Scientist: The target is ribosomal protein eL8/eL30/eS12/Gadd45 domain-containing protein: MNLLGLATRARKTVSGTELVIGEIKKGKLKCIIIASDLAENSHKEVLAALNDRPIPVVDAFSADEISQAVGKRRKVLALTDQGFAKALLAKIKEGV

The starting antibody Fv, numbered sequentially along each chain, is: VH: QVQLQQWGAGLLKPSETLSLTCAVYGGSFSDSVLSWIRQPPGKGLEWIGEINPNRSTNYNPSLKSRVTMSVDTSKNQFSLKVSSVTAADTAVYFCARFDLRDFAKEVWGKGTTVTVSS VL: QSVLTQPPSASGTPGQRVSISCSGSSSNIGNDDVWWYQQLPGTAPKLLIFEDNKRPSGVPDRFSGSKSGTSASLAISGLRSEDEADYYCAAWDISLDAEVFGTGTKVTVL

Predicted structure:
């Protein structure tokens, strides 16, 4: 089972550019996933909202790859659970 | 065909610790969210908390300071403890298992009535 | 101080359609899927609808769910006497980091 899909079904995600940006300041986000093919303005909007906060950003997956993994149309996603975030980052480091 | 069987002490005095156990039959813990929900007499459902597949926990903020959940994977069991109980903790307590591979297979235990004497 | 608000009751005669609303916010229904549970008298809740509008096997197609914005609705068409029960919506709330249940609706078949 895909880690992004599992996290979504476990209700540990925030979806959409506006909601993710709004949640950055609240300190609940453990990892942000941005589609590699997200429109430039939206990508810049998310990065600007981070304002050098140390939230990991994953941009290695296309919108289609993210959407297939979570079963819904998603371009921007964030994980609210440290366990899922650590597992995702570890798998990316391993190249899987 | 997964079934839950739950048990624990049903009558408590104030300040005691409520302890309930739920066993999972006909399936495994893999990819499951294991939850406890309670229902005071004549009232609605209140989520107590859950254990995720990665063993992280989430608890109802109103109960968080008094609640602990745990898993015994060797017995396919998970447990709830609620410390410092009062009459407000009187309720029917349900365990539930959410199958993250197939939500349609969600199952609930039959409930355990817990009464806290005044 | 319920996060998800439902009408306390709804009623109809056999064969009628009854709808139950569930009113939430952007932190719950606006971000996550809505679940519906049926609780027959003296029993545990039973999953009726998951992921807004999907039915488990064994749930009749006269039960349907829908969602718009921060609100959801459960509809029961062709109301039958065995539908007399309490109905709860549920959703995850990202502000609370918790599952929240609706206030509950008692459906009476007249």
């Amino acid at each position: 089972m895909n880690l992004l899909g599992l996290a979504t079904r476990a209700r540990k995600t925030v979806s959409g550019t506006e909601l993710v940006i709004g949640e950055i300041k609240k300190g609940k986000l453990k990892c942000i996933i941005i589609a590699s093919d997200l429109a430039e303005n939206s990508h810049k909007e998310v990065l600007a909202a981070l304002n050098d906060r140390p939230i990991p950003v994953v941009d290695a997956f296309s919108a289609d790859e993210i959407s297939q993994a979570v079963g819904k149309r998603r371009k921007v996603l964030a994980l609210t659970d440290q366990g899922f975030a650590k597992a995702l980052l570890a798998k990316i480091k391993e190249g899987v | 065909q997964v079934q839950l069987q739950q048990w624990g002490a049903g009558l408590l005095k104030p300040s005691e610790t409520l302890s309930l156990t739920c066993a999972v039959y006909g399936g495994s813990f893999s990819d499951s969210v294991l939850s406890w929900i309670r229902q005071p007499p004549g009232k609605g459902l209140e989520w107590i908390g859950e254990i995720n597949p990665n063993r992280s926990t989430n608890y109802n903020p109103s109960l968080k300071s008094r609640v602990t959940m745990s898993v015994d994977t060797s017995k396919n069991q998970f447990s709830l403890k609620v410390s410092s109980v009062t009459a407000a903790d009187t309720a029917v307590y349900f365990c539930a298992r959410f199958d993250l591979r197939d939500f349609a297979k969600e199952v609930w235990g039959k409930g355990t009535t817990v009464t806290v004497s005044s | 101080q319920s996060v998800l608000t439902q009408p306390p009751s709804a009623s109809g005669t056999p064969g009628q359609r009854v709808s139950i609303s569930c009113s939430g916010s952007s932190s719950n229904i606006g971000n996550d899927d809505v679940w519906w549970y049926q609780q027959l008298p003296g029993t545990a809740p039973k999953l009726l609808i998951f992921e807004d509008n999907k039915r488990p096997s064994g749930v009749p197609d006269r039960f349907s769910g829908s969602k718009s914005g921060t609100s959801a609705s459960l509809a029961i068409s062709g109301l039958r006497s065995e539908d007399e029960a309490d109905y709860y919506c549920a959703a995850w709330d990202i502000s609370l980091d918790a599952e929240v249940f609706g206030t509950g609706t008692k459906v009476t078949v007249l």

Colleague: None of these binders has been made or assayed; structures and outcomes alike are predictions.

Scientist: Light-chain I94 rests against target V14 and E23, and its backbone hydrogen-bonds to target K28. Does I94D affect binding?

Colleague: It seems to: predicted binding weakens sharply. No reliable pose emerges, but aspartate probably sacrifices hydrophobic contact and repels target E23.

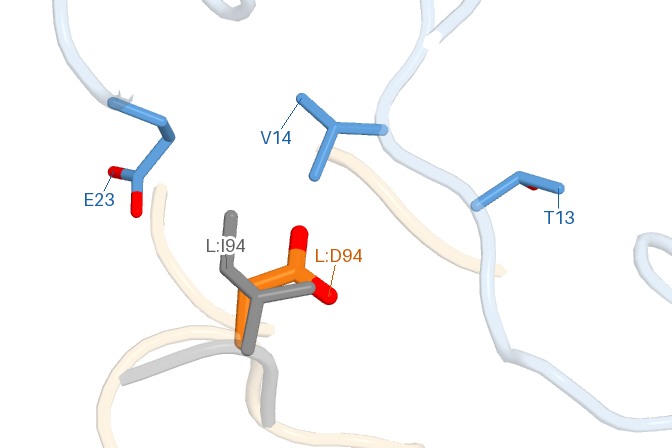
Light-chain I94D laid onto the reference pose, with the old side chain gray, the new one orange, and target T13, V14 and E23 blue. Dashes in these pictures mark polar contacts in a single prediction; the text counts only contacts that most of the models share.

Scientist: Light-chain D33 forms a salt bridge with target K72. Does D33Y disrupt association?

Colleague: Yes, predicted association is badly disrupted. The binder cannot be placed with confidence, so lost charge and added bulk are only possible explanations.

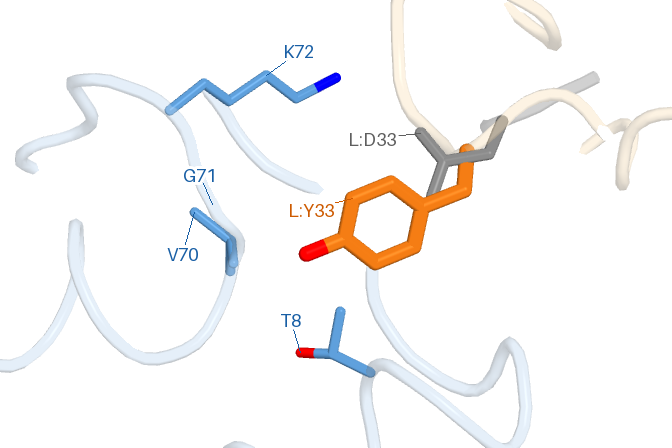
Light-chain D33Y with target T8, V70, G71 and K72.

Scientist: Light-chain E99 pairs with target R11. Does E99N, together with light-chain I94L beside target V14 and E23, hurt or help?

Colleague: Neither, as modelled. The leucine keeps target V14 and K28 but loses E23. The asparagine hydrogen-bonds to target R11, while light-chain W92 loses its bond to that residue's backbone. Both replacements may preserve enough of the original roles.

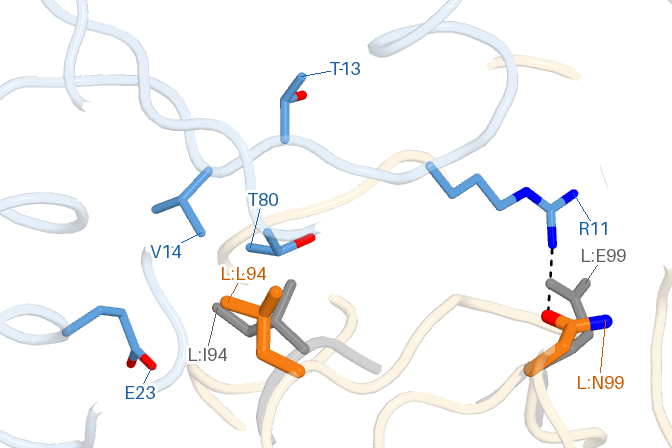
Light-chain I94L and E99N with target R11, V14 and E23.

Scientist: Heavy-chain R101 bonds through its backbone to target R9, and light-chain W92 lies against target R11, bonding to its backbone. Does combining R101I and W92D weaken or strengthen association?

Colleague: It greatly weakens predicted association, leaving no dependable pose. Losing the aromatic surface against target R11 could be responsible, but this step doesn't separate the replacements.

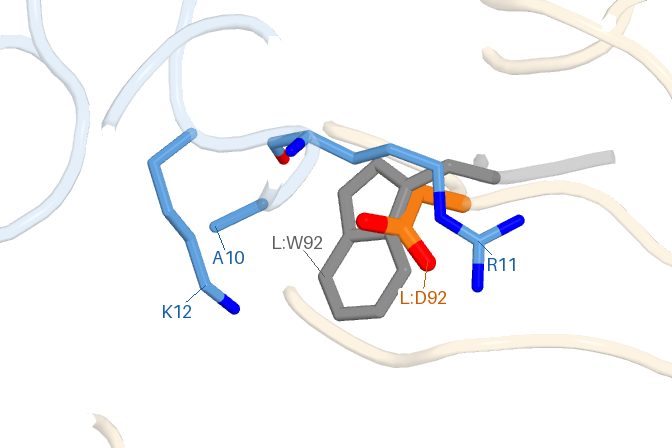
Light-chain W92D with target A10, R11 and K12.

Scientist: Heavy-chain D31 grazes target M1 and L6, and the backbone of light-chain S95 bonds to target K28. How do D31E and S95N together affect the favourability of binding?

Colleague: Computed favourability is essentially unaffected. The asparagine keeps the backbone bond and adds a hydrogen bond to target K26. The glutamate only brushes target L6, which heavy-chain L100 stops contacting. These small shifts may offset each other.

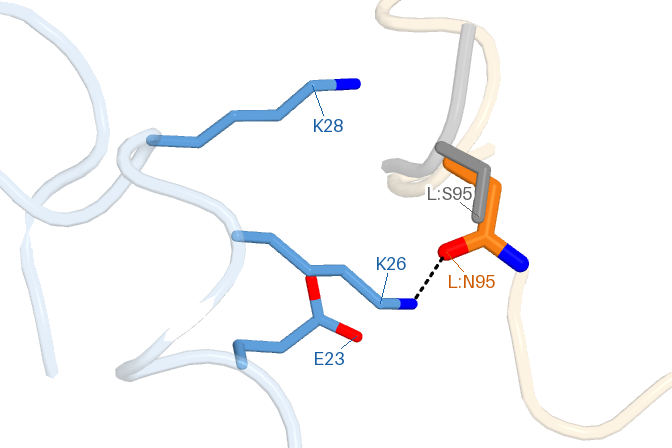
Light-chain S95N with target E23, K26 and K28.

Scientist: Heavy-chain N54 hydrogen-bonds to target D81. Tell me if N54F compromises binding.

Colleague: It doesn't; predicted binding is much stronger, and this becomes the reference. The ring settles against target G83, F84 and A87, while heavy-chain N52 takes up bonding to target D81. Covering that nonpolar helical patch probably outweighs losses elsewhere, including the salt bridge from heavy-chain E50 to target K12.

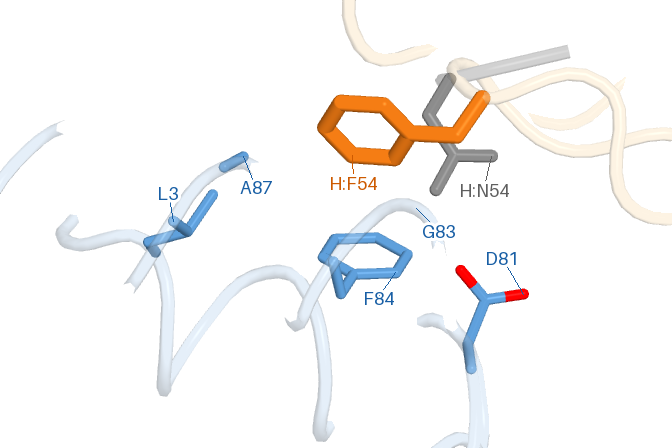
Heavy-chain N54F with target L3, D81, G83, F84 and A87.

Scientist: Heavy-chain S56 also bonds to target D81, and light-chain E51 scarcely reaches target R9. Do S56R and E51D together affect binding?

Colleague: They don't appear to in the predictions, so neither is kept. The arginine forms a salt bridge with target D81 and contacts Q82, while the aspartate has no steady partner. An exposed salt bridge may offer little over the hydrogen bond it replaces.

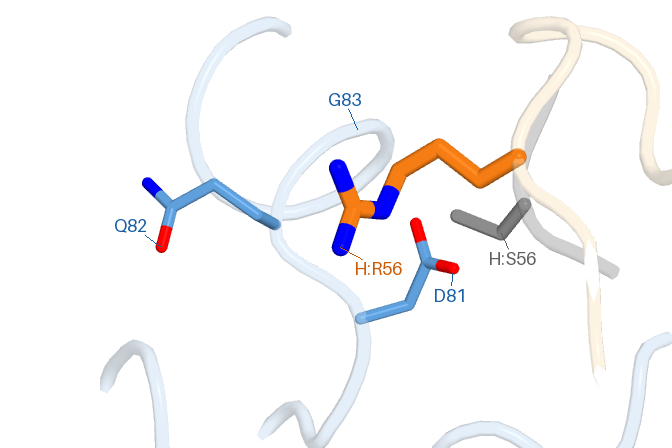
Heavy-chain S56R with target D81, Q82 and G83.

Scientist: Heavy-chain N52 now hydrogen-bonds to target D81. Does N52K disrupt association?

Colleague: Yes, modelled association is severely disrupted. Instead of pairing with target D81, the lysine lies against target A10 and K12. The lost bond and neighbouring positive charges likely outweigh contacts gained elsewhere.

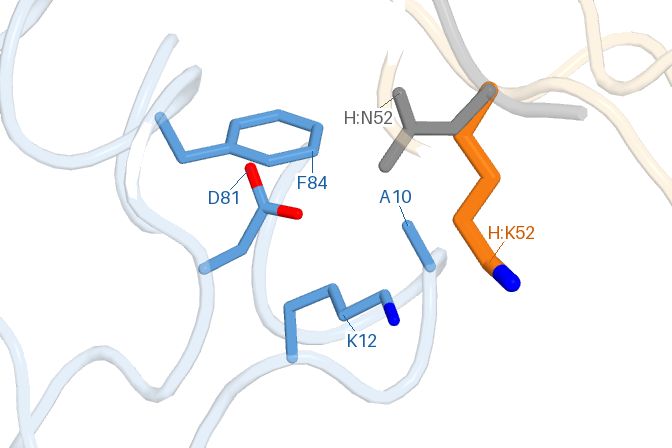
Heavy-chain N52K with target A10, K12, D81 and F84.

Scientist: Heavy-chain F103 leans on target R9. Say whether F103D hurts or helps.

Colleague: Neither, by prediction. The aspartate hardly reaches target R9, suggesting that the ring is dispensable, though heavy-chain E50 regains target K12 and may compensate.

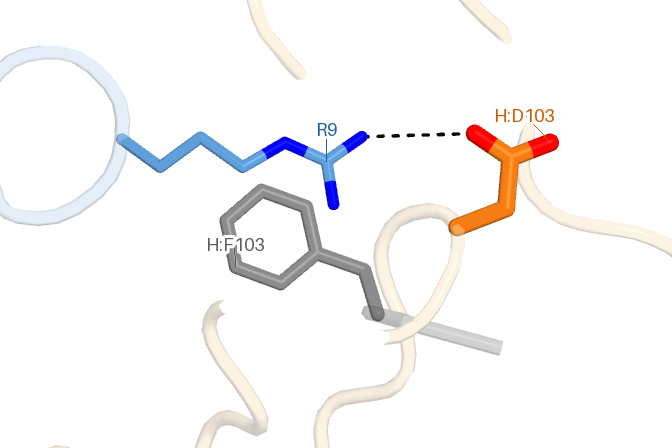
Heavy-chain F103D with target R9.

Scientist: At that same contact with target R9, does heavy-chain F103V weaken or strengthen association?

Colleague: It is expected to do neither, and the reference stands. Valine still contacts target R9, so a smaller side chain apparently suffices.

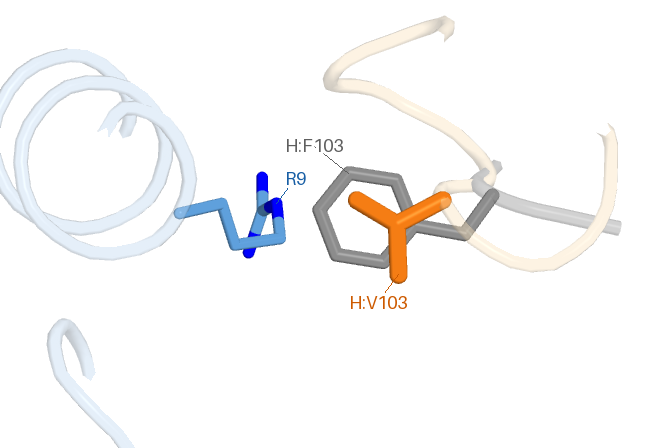
Heavy-chain F103V with target R9.

Scientist: In the reference, heavy-chain R101 bonds to the backbone of target M1 and touches target L6. How does R101Y affect the favourability of binding?

Colleague: It stays about level in the predictions. Tyrosine lies against both residues without the hydrogen bond, which suggests that arginine's charge matters little here.

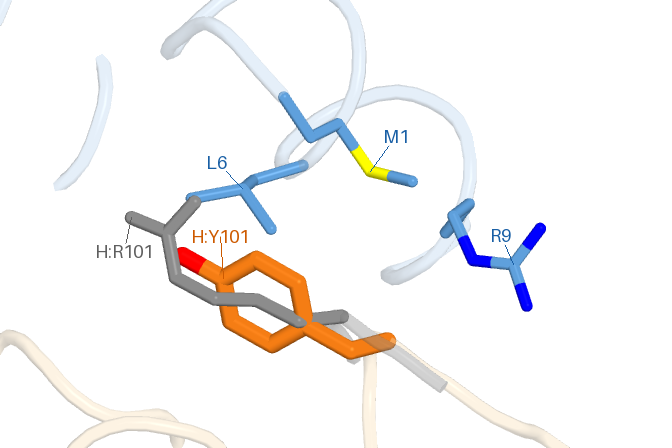
Heavy-chain R101Y with target M1, L6 and R9.

Scientist: Heavy-chain L100 nestles against target R9 and A10, with its backbone bonding to that arginine. Does L100Q compromise binding?

Colleague: Yes, predicted binding is heavily compromised, with no trustworthy pose. A polar amide probably substitutes poorly for leucine against this helix.

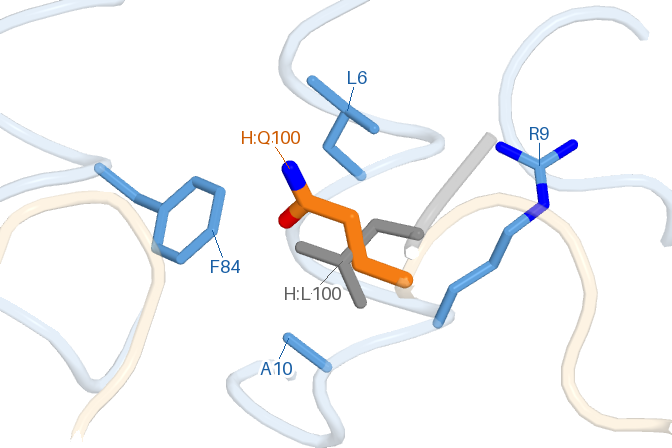
Heavy-chain L100Q with target L6, R9, A10 and F84.

Scientist: Light-chain E99 still forms its salt bridge with target R11. Tell me whether E99D affects binding.

Colleague: It seems to: predicted binding improves, and the replacement joins the reference. The bridge persists, while heavy-chain E50, N52 and F54 gain contacts with target K12, F84 and L3, respectively. The shorter acid may let the binder sit more snugly, although the first two gains also appear in neutral steps.

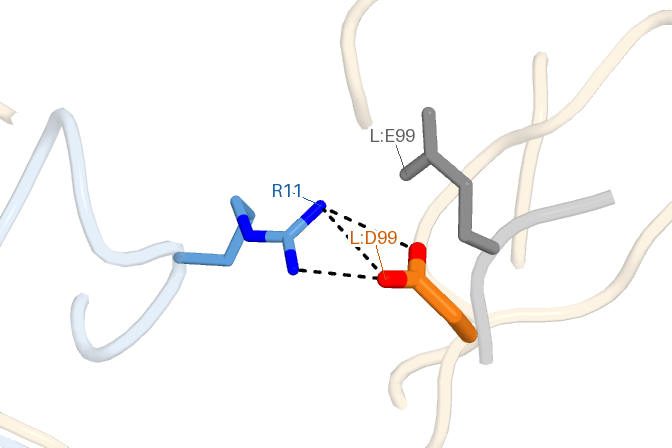
Light-chain E99D with target R11.

Scientist: Back at heavy-chain L100, against target R9 and A10, does L100E disrupt association?

Colleague: Yes, computed association suffers greatly, and the pose is uncertain. Despite the nearby arginine, glutamate fares poorly, as glutamine does, suggesting that this position needs hydrophobic packing.

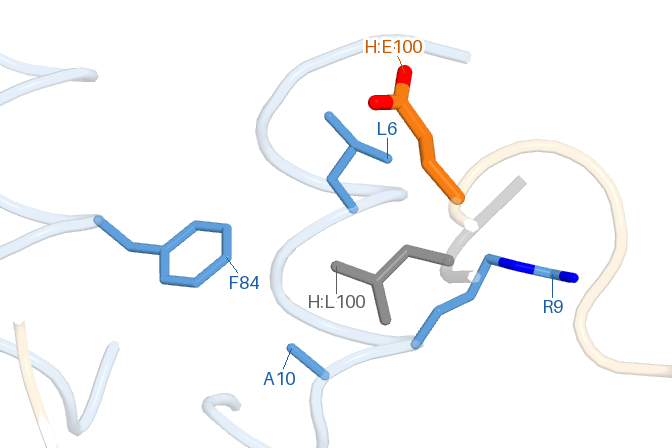
Heavy-chain L100E laid onto the reference pose, with target L6, R9, A10 and F84.

Scientist: Heavy-chain F103 contacts target R9, while light-chain D32 only skims target R11. Do F103L and D32Y together hurt or help?

Colleague: They help predicted binding, and both are carried forward. Leucine keeps the contact with target R9, and tyrosine hydrogen-bonds to the backbone of target T13. That new bond to a strand may contribute, but neither replacement can be credited alone.

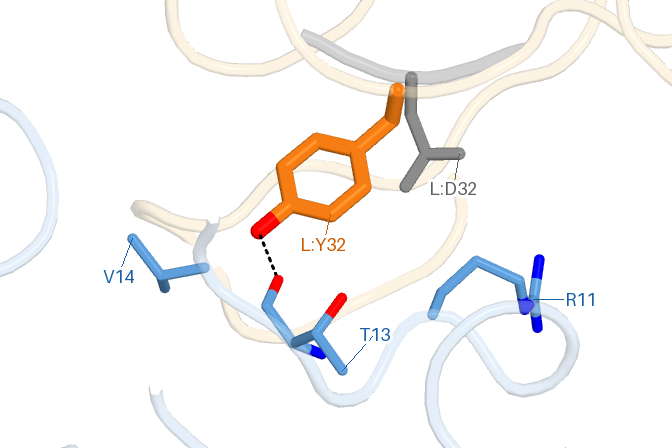
Light-chain D32Y with target R11, T13 and V14.

Scientist: Heavy-chain R101 now only brushes target M1 and L6. Does R101L weaken or strengthen association?

Colleague: Neither, as modelled, so arginine stays. Leucine bonds to target R9 through its backbone, which probably requires no particular side chain.

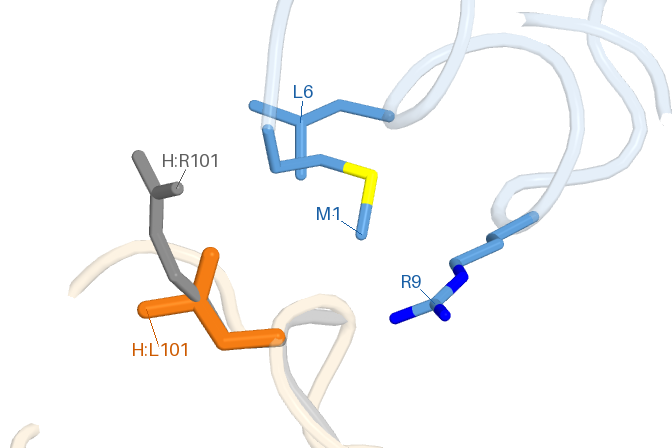
Heavy-chain R101L with target M1, L6 and R9.

Scientist: Which design comes out best overall?

Colleague: The one carrying heavy-chain N54F and F103L with light-chain D32Y and E99D. It is predicted to bind far better than the start, with a confidently modelled interface.

Its sequence is: VH: QVQLQQWGAGLLKPSETLSLTCAVYGGSFSDSVLSWIRQPPGKGLEWIGEINPFRSTNYNPSLKSRVTMSVDTSKNQFSLKVSSVTAADTAVYFCARFDLRDLAKEVWGKGTTVTVSS VL: QSVLTQPPSASGTPGQRVSISCSGSSSNIGNYDVWWYQQLPGTAPKLLIFEDNKRPSGVPDRFSGSKSGTSASLAISGLRSEDEADYYCAAWDISLDADVFGTGTKVTVL

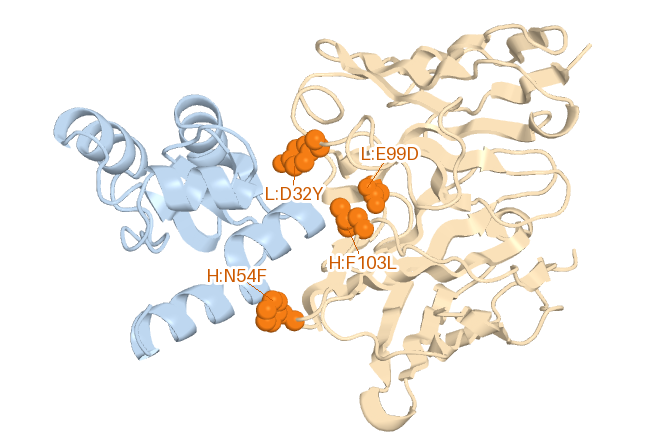
The final complex, with the target pale blue, the binder pale orange and side chains that differ from the start as orange spheres.

Scientist: What does this target want from a binder?

Colleague: The predictions favour hydrophobic side chains at three places: phenylalanine at heavy-chain 54 over target L3, G83, F84 and A87; leucine at heavy-chain 100 against target R9 and A10; and isoleucine, or perhaps leucine, at light-chain 94 against target V14.

Around target R11 and K12, they favour acids and an aromatic surface: heavy-chain E50, light-chain W92, and aspartate over glutamate at light-chain 99. Hydrogen bonds complete the modelled site, from heavy-chain N52 and S56 to target D81, heavy-chain N58 to target K12, light-chain Y32 to target T13, and the backbone of light-chain 94 and 95 to target K28. Heavy-chain 101 and 103 tolerate varied side chains.

The predictions argue against polar replacements at heavy-chain 100, aspartate at light-chain 94 and possibly 92, and lysine at heavy-chain 52 beside target K12. They also disfavour tyrosine at light-chain 33, even though the original aspartate's salt bridge is absent from the final model.